# Engineering an antibody Fv against a Neorhizobium galegae ArsR/SmtB family transcription factor

The target is an ArsR/SmtB family transcription factor from Neorhizobium galegae.

Target sequence: MTREFTFNAEKALARLELMSHPARYQVLEMVSGRELDVKTLVAAVGLKQSALSQHLKKLRDAGLVETRRDRQTIFYSCRDEAVGKILKTLSSLRSLRRIRS

Starting Fv, numbered sequentially along each chain: VH: DVQLQESGPSLVKPSQTLSLTCSVTGDSITSRWSSWIRKFPGNRLEYMGYVDSKWEDYYNPSLKSRISITRDTSKNQYYLDLNSVTTEDTATYYCANGIPEYWGQGTLVTVSA VL: DIVLTQSPATLSVTPGNSVSLSCRASQSVNIFLHWYQQKSHESPRLLIKFASVLESGIPSRFSGSGSGTDFTLSINSVETEDFGMYFCQQDRNYPYTFGGGTKLEIK

In silico complex, binder last:
């Protein structure tokens, strides 16, 4: 998806739908700007590994996360600029409960 | 293994610019957030800011645009520039990557006339 | 800014006993709370990430719990090498902030 061609609302909405699930949103927050192995994600998210694996597959198939294998360990990361901007914006909205903060 | 090392002056005069270098080995600086963190006398830590390869840089508002963090990926280094320092900027400065799970050894910078 | 309040400021303990260190956030940070140890003349060391996940290479006597605003670092059977400063840090909201620290010292 490049901004230099045309805006595709269907792909944008599918991306937002994927990000809207609490577990997938949390995964994206965790792997934004960093690389985490599956063990860390399982321990932190609090889902059974099979359920988390299904969410990771959805994110991976949509290109929202990337993987890297190091021996028997698989690392996940998100370097998607659009995802990063969305997460940063939403984080800022939570911290502005008072206008002057 | 990832290793970070700060370098730069240990003494800076008030009103000057504090410039530090972080040299990173064992991985690319584009793999993680590249940040600067400082520890003041009295054990108070401050997250100064970070840069990333694709996202907008972020700086702690307390530094009031005095701060700049830049990267040179060909040298696998990143830098801190802190302008118009005062004695209140005396601290140990750490470069750090990730959460951070990787920290440099820290370099004490004293701001004194 | 999210303020992280650590208590107690100093905790004296005899090796072999267990302790708990508290970190309270002024507003929710979900699980985006990390714990560091810093011994004299050393850099901070990440102990616990995302509130409860033990960092690789850290002894299992360390554990973390909590979410939202109230977090605990627990050390089961404190060893002499555990004395030093402990800091919590949040990275949910900008600017990222640290707590004021808890000094763990020998009783």
């Amino acid at each position: 998806m490049t901004r230099e061609f045309t805006f595709n609302a269907e792909k944008a909405l599918a991306r937002l739908e994927l990000m809207s699930h609490p577990a997938r949103y949390q995964v994206l927050e965790m792997v934004s700007g960093r690389e985490l192995d599956v063990k860390t994600l399982v321990a932190a998210v609090g889902l059974k590994q099979s359920a988390l694996s299904q969410h990771l597959k959805k994110l991976r198939d949509a290109g929202l996360v990337e993987t890297r294998r190091d021996r028997q360990t698989i690392f996940y990361s998100c370097r998607d600029e659009a995802v990063g901007k969305i997460l940063k914006t939403l984080s800022s909205l939570r911290s502005l409960r008072r206008i002057r903060s | 293994d990832v290793q970070l090392q700060e370098s730069g002056p240990s003494l800076v005069k008030p009103s000057q610019t504090l410039s530090l270098t972080c040299s990173v080995t064992g991985d690319s600086i584009t793999s993680r957030w590249s940040s600067w963190i400082r520890k003041f006398p009295g054990n108070r830590l401050e997250y100064m800011g970070y840069v990333d390869s694709k996202w907008e840089d972020y700086y702690n508002p307390s530094l009031k645009s005095r701060i700049s963090i830049t990267r040179d990926t060909s040298k696998n280094q990143y830098y801190l520039d802190l302008n118009s320092v005062t004695t209140e900027d005396t601290a140990t400065y750490y470069c750090a990557n990730g959460i951070p799970e990787y920290w440099g050894q820290g370099t004490l910078v004293t701001v004194s006339a | 800014d999210i303020v992280l309040t650590q208590s107690p400021a100093t905790l004296s303990v005899t090796p072999g006993n267990s302790v708990s260190l508290s970190c309270r956030a002024s507003q929710s940070v979900n699980i985006f709370l990390h714990w560091y140890q810093q011994k004299s003349h050393e850099s901070p060391r990440l102990l616990i990430k995302f509130a409860s996940v033990l960092e690789s290479g850290i002894p299992s006597r360390f554990s973390g719990s909590g979410s939202g605003t109230d977090f605990t670092l627990s050390i089961n059977s404190v060893e002499t090498e555990d004395f030093g400063m402990y800091f919590c840090q949040q990275d949910r909201n900008y600017p990222y902030t640290f707590g004021g620290g808890t000094k763990l010292e020998i009783k």

Every structure and outcome here reflects a computational prediction of the interface, and none comes from an experiment.

## Heavy Lys54Ile and light Ile31Asn

With heavy Lys54Ile and light Ile31Asn together, predicted affinity falls. In CDR-H2, Ile54 rests against target Arg79 as the lysine does. In CDR-L1, Asn31 trades packing against target Gln26 and Ala44 for a hydrogen bond to the Ala44 backbone, and light Asn30 loses its bond to Gln26. Losing nonpolar packing may be the cost, but the two replacements cannot be separated. The starting design remains the baseline.

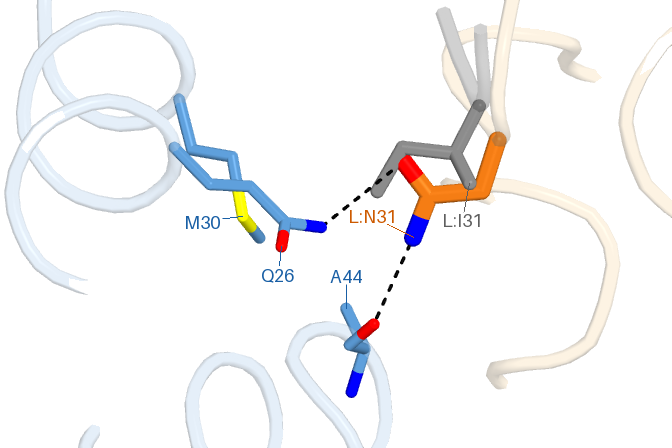
Light Ile31Asn, with the old side chain in gray, the new one in orange, and target Gln26, Met30 and Ala44 in blue. Here and below, any dashes link polar atoms that lie close in one sampled model; the description keeps to bonds found in a majority of the models.

## Light Gln27Leu

Light Gln27Leu leaves predicted affinity about the same. This CDR-L1 position goes from grazing target Arg94 to lying against target Arg98. The new contact brings no evident benefit, so the baseline keeps glutamine.

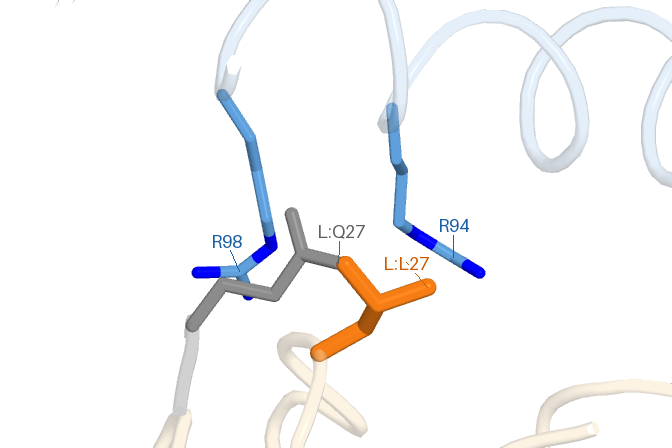
Light Gln27Leu beside target Arg94 and Arg98.

## Light Phe50Leu

The light Phe50Leu variant is predicted to bind more weakly. The CDR-L2 phenylalanine covers target Met30, Arg34, Leu36, Thr40 and Ala44, whereas leucine only brushes four of them. Light Asn30 and Ile31 also lose their hold on the target. The smaller side chain probably cannot fill this largely nonpolar patch, and Phe50 stays.

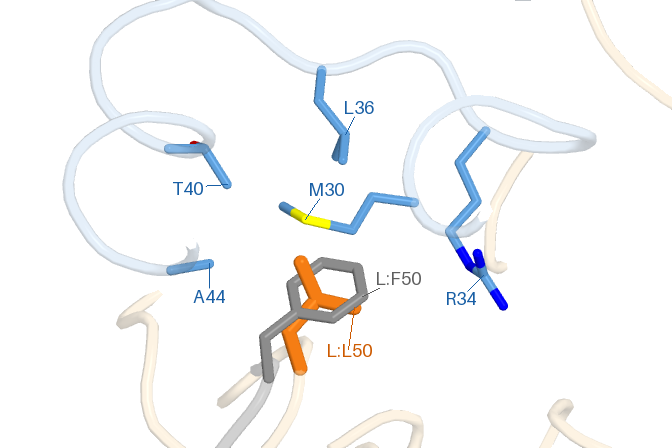
Light Phe50Leu among target Met30, Arg34, Leu36, Thr40 and Ala44.

## Light Phe50Tyr

Predicted affinity falls sharply with light Phe50Tyr, which is discarded. The variant cannot be placed reliably on the target, so its contacts are unknown. One possibility is that the snug site around phenylalanine offers neither room nor a hydrogen-bonding partner for an added hydroxyl.

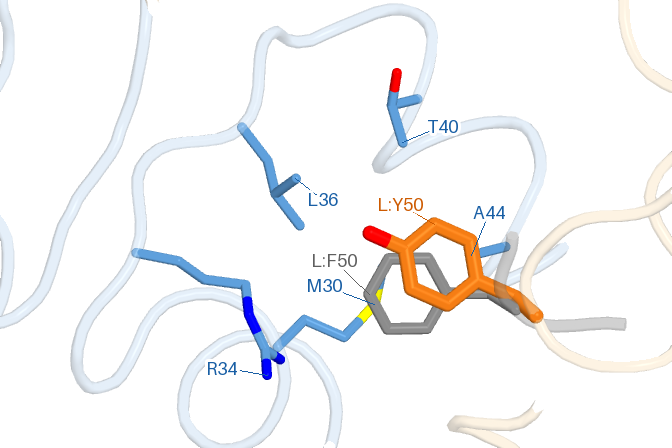
Light Phe50Tyr with target Met30, Arg34, Leu36, Thr40 and Ala44.

## Heavy Asp57Tyr

Predicted affinity rises with heavy Asp57Tyr, and this variant becomes the baseline. The CDR-H2 aspartate hardly reaches target Lys88, while Tyr57 hydrogen-bonds to it through its own backbone. Heavy Ser31 and Trp33 gain bonds to the backbones of target Glu35 and Ser32, respectively, and heavy Asp52 exchanges its salt bridge with target Arg79 for packing against Gly33. The benefit may come from the heavy loops settling differently, more than from the ring itself.

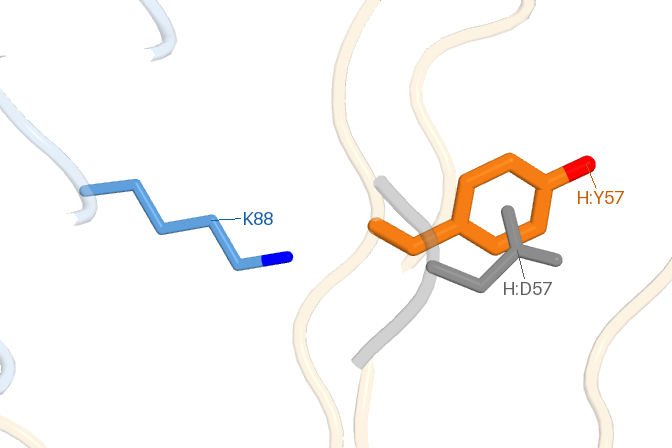
Heavy Asp57Tyr next to target Lys88.

## Heavy Arg32Asn

Heavy Arg32Asn is predicted to be tolerated, with no clear gain, and is not kept. In CDR-H1, arginine skims target Gly33 and Arg34, while asparagine sits against Arg34. Several contacts disappear elsewhere, including the bond from heavy Tyr57 to target Lys88, so gains and losses may cancel.

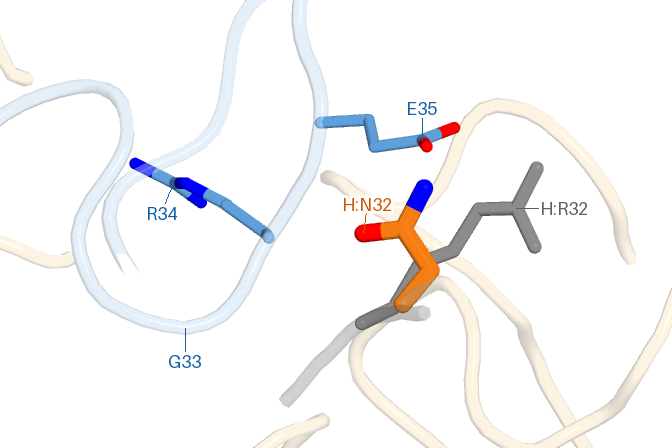
Heavy Arg32Asn near target Gly33, Arg34 and Glu35.

## Heavy Asp52Ala and light Val53Ala

Combining heavy Asp52Ala with light Val53Ala is predicted to be severely damaging. In the baseline, Asp52 lies against target Gly33, and Val53 in CDR-L2 covers target Ala43 and Ala44. Trimming both could weaken two separate parts of the interface, but the variant has no trustworthy pose and either replacement could be responsible. Neither is carried forward.

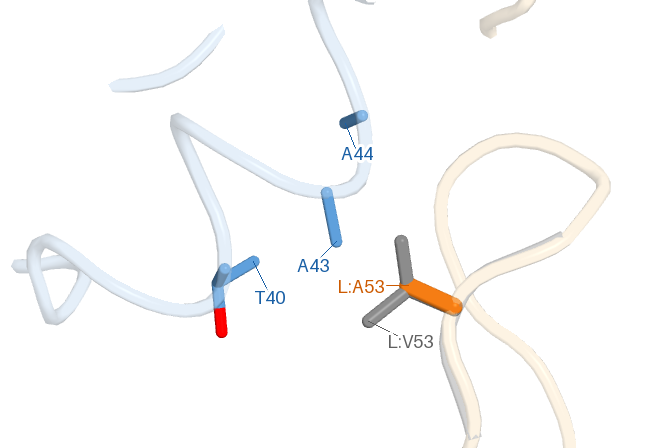
Light Val53Ala, laid onto the baseline's pose, with target Thr40, Ala43 and Ala44.

## Heavy Ser31Arg and heavy Arg32Asn

The variant carrying heavy Ser31Arg and Arg32Asn is predicted to bind more tightly and becomes the baseline. Where Ser31 makes a backbone hydrogen bond with target Glu35, Arg31 lies along Glu35 and Arg68, despite the latter's like charge. Asn32 again meets target Arg34. Since Arg32Asn alone makes little difference, Arg31 appears to supply the gain, possibly with help from Asn32. Its length and positive charge plausibly suit Glu35.

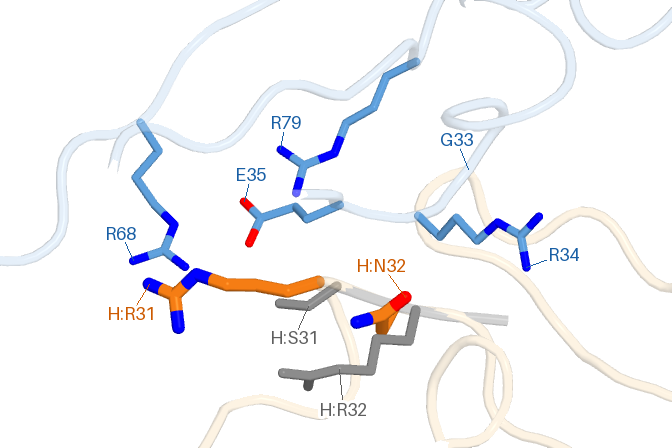
Heavy Ser31Arg and Arg32Asn with target Gly33, Arg34, Glu35, Arg68 and Arg79.

## Heavy Arg31Ala and light Asn30Gln

Predicted affinity decreases when heavy Arg31Ala is paired with light Asn30Gln, so the baseline stands. Alanine gives up the arginine's packing against target Glu35 and Arg68, leaving only glancing contacts. Gln30 lacks the asparagine's hydrogen bond to target Gln26. Either loss could matter on this evidence.

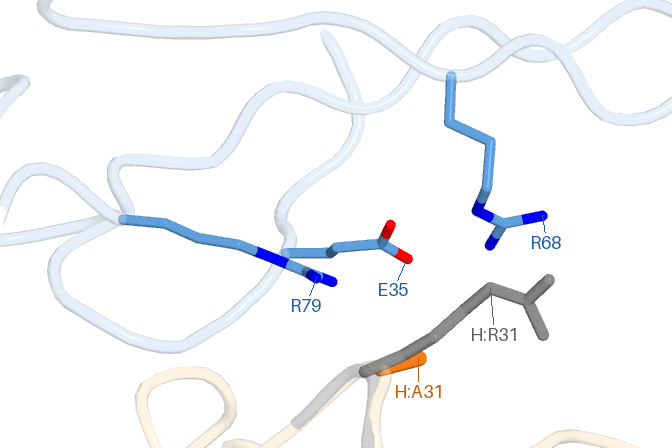
Heavy Arg31Ala facing target Glu35, Arg68 and Arg79.

## Light Asn93Ile

Light Asn93Ile makes little difference to predicted affinity. The CDR-L3 asparagine hydrogen-bonds to target Arg94, which isoleucine merely grazes. That bond seems dispensable, perhaps because water can satisfy the arginine equally well. The baseline retains Asn93.

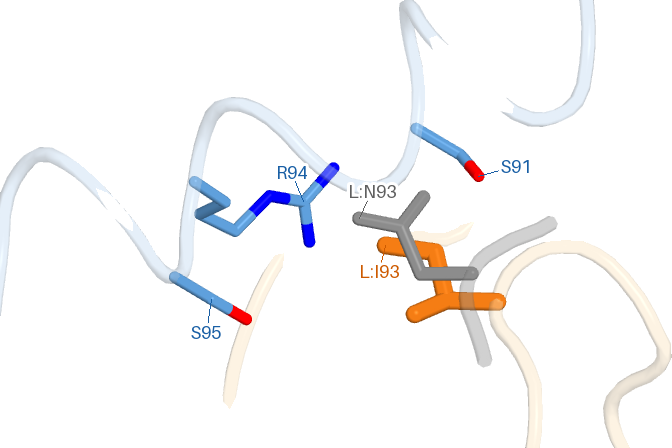
Light Asn93Ile alongside target Ser91, Arg94 and Ser95.

## Light Asn30Ala

Predicted affinity holds steady with light Asn30Ala, which is not adopted. The hydrogen bond to target Gln26 disappears, and alanine makes no lasting contact. This suggests that the earlier Arg31Ala and Asn30Gln pair suffers mainly from losing the heavy-chain arginine, although glutamine could carry its own penalty.

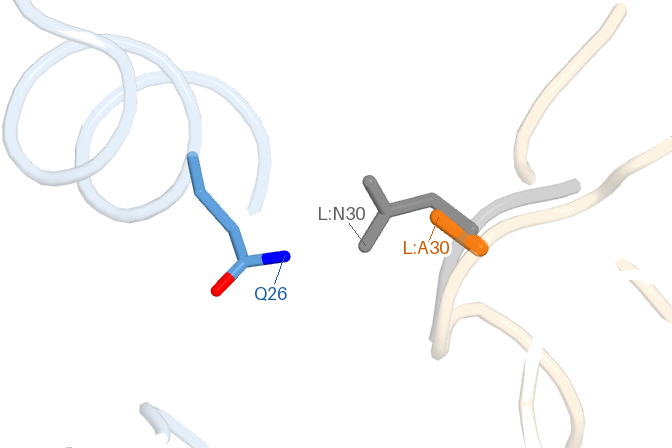
Light Asn30Ala opposite target Gln26.

## Light Ile31Gly

Light Ile31Gly is predicted to be damaging, so isoleucine stays. Glycine loses the packing against target Gln26 and Ala44, and light Asn30 loses its bond to Gln26. Because that bond appears expendable, the missing nonpolar bulk or a more flexible loop is the likelier cause.

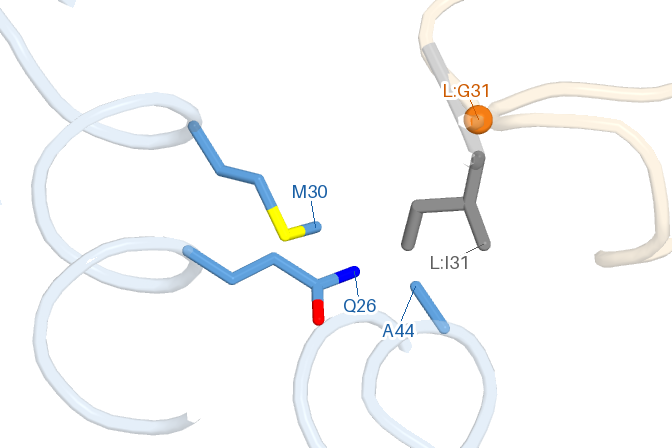
Light Ile31Gly near target Gln26, Met30 and Ala44.

## Heavy Arg31Ser and heavy Ser53Thr

With heavy Arg31Ser and Ser53Thr, the Fv is predicted to bind more weakly, and both are dropped. Ser31 only skims target Glu35 and Arg68, while heavy Asn32 loses its packing against target Arg34 and heavy Trp33 its bond to target Ser32. Thr53 preserves the serine's contacts with target Gly33 and adds a backbone hydrogen bond to Arg79. The contacts point toward position 31, though threonine is not tested alone.

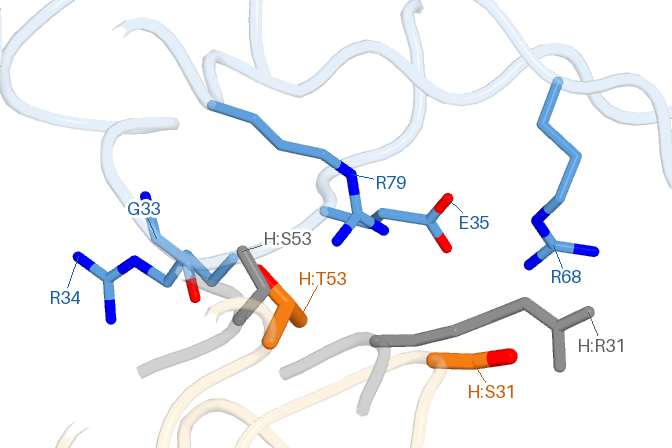
Heavy Ser53Thr and Arg31Ser with target Gly33, Arg34, Glu35, Arg68 and Arg79.

## Heavy Trp33Tyr and heavy Lys54Arg

Predicted affinity increases with heavy Trp33Tyr and Lys54Arg, and both enter the baseline. Tyr33 keeps the tryptophan's bond to the target Ser32 backbone and its packing against Gly33 and Arg34. Lys54 simply rests on target Arg79, Asp80 and Glu81, whereas Arg54 hydrogen-bonds to target Ser32 and the backbones of Cys78, Arg79 and Asp80. Light Asn93 also gains a bond to target Ser95. Arginine's multiple donors suit a loop's exposed carbonyls, which could explain the gain, but Tyr33 may contribute too.

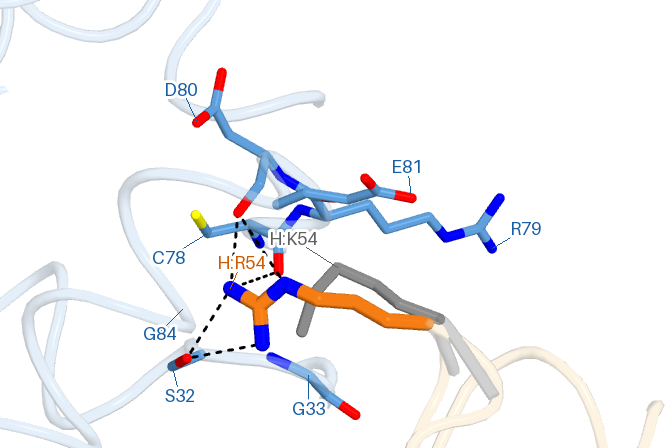
Heavy Lys54Arg among target Ser32, Cys78, Arg79, Asp80 and Glu81.

## Light Phe32Leu and light Tyr94Trp

Light Phe32Leu and Tyr94Trp together leave predicted affinity essentially unchanged, and neither is retained. Leucine covers target Glu29 and Met30 as phenylalanine does, so a ring seems unnecessary at this CDR-L1 position. In CDR-L3, tyrosine has only marginal contact with target Lys88, Ser91 and Ser95, and tryptophan has none that persists.

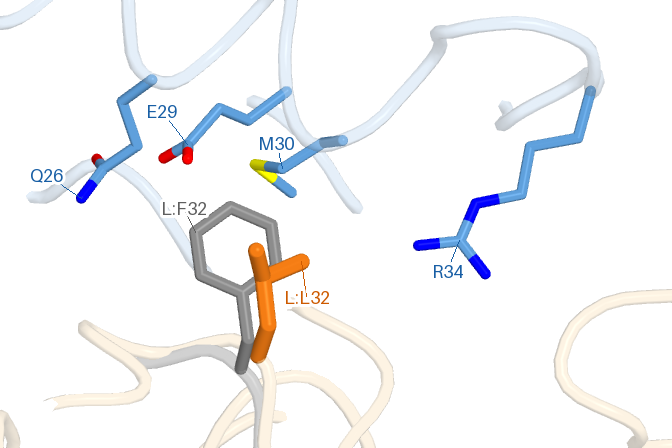
Light Phe32Leu beside target Gln26, Glu29, Met30 and Arg34.

## What this target wants from a binder

The best design carries heavy Ser31Arg, Arg32Asn, Trp33Tyr, Lys54Arg and Asp57Tyr with the original light chain. It has a confidently modelled interface and is predicted to bind far more tightly than the starting Fv.

Final sequence: VH: DVQLQESGPSLVKPSQTLSLTCSVTGDSITRNYSSWIRKFPGNRLEYMGYVDSRWEYYYNPSLKSRISITRDTSKNQYYLDLNSVTTEDTATYYCANGIPEYWGQGTLVTVSA VL: DIVLTQSPATLSVTPGNSVSLSCRASQSVNIFLHWYQQKSHESPRLLIKFASVLESGIPSRFSGSGSGTDFTLSINSVETEDFGMYFCQQDRNYPYTFGGGTKLEIK

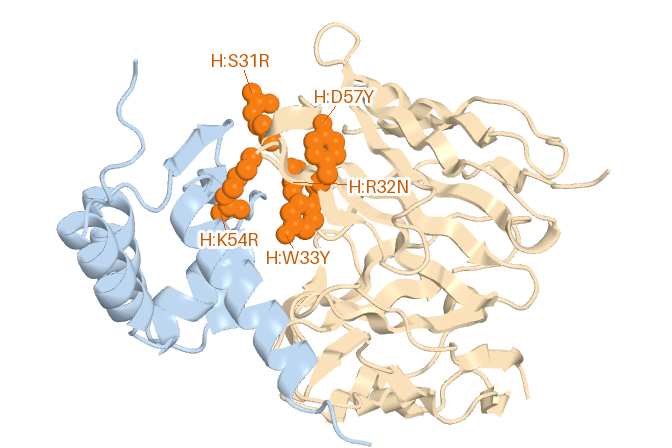
The final complex, with the target in pale blue, the binder in pale orange and side chains that differ from the start as orange spheres.

The predictions favor heavy loops fitted closely to the target's Ser32–Glu35 and Cys78–Asp80 loops. That means a long arginine at heavy 31, alongside Asn32, and an aromatic residue at heavy 33 paired with a hydrogen-bonding arginine at heavy 54. Heavy Asp52 and Ser53 sit against target Gly33. Tyrosine is preferred to aspartate at heavy 57, perhaps indirectly.

On the light chain, they favor nonpolar side chains against the target's helices: phenylalanine at 50, isoleucine at 31 and probably valine at 53. Light Asp91 and Arg92 form salt bridges with target Arg34 and Glu29, respectively, though their importance is untested. Light 27, 30, 32, 93 and 94 each accept some change.

The replacements to avoid, by these predictions, are leucine or especially tyrosine at light 50, glycine at light 31, and alanine at heavy 52 and light 53 together. Short side chains at heavy 31 and asparagine at light 31 also look unfavorable, although those replacements are tried only in pairs.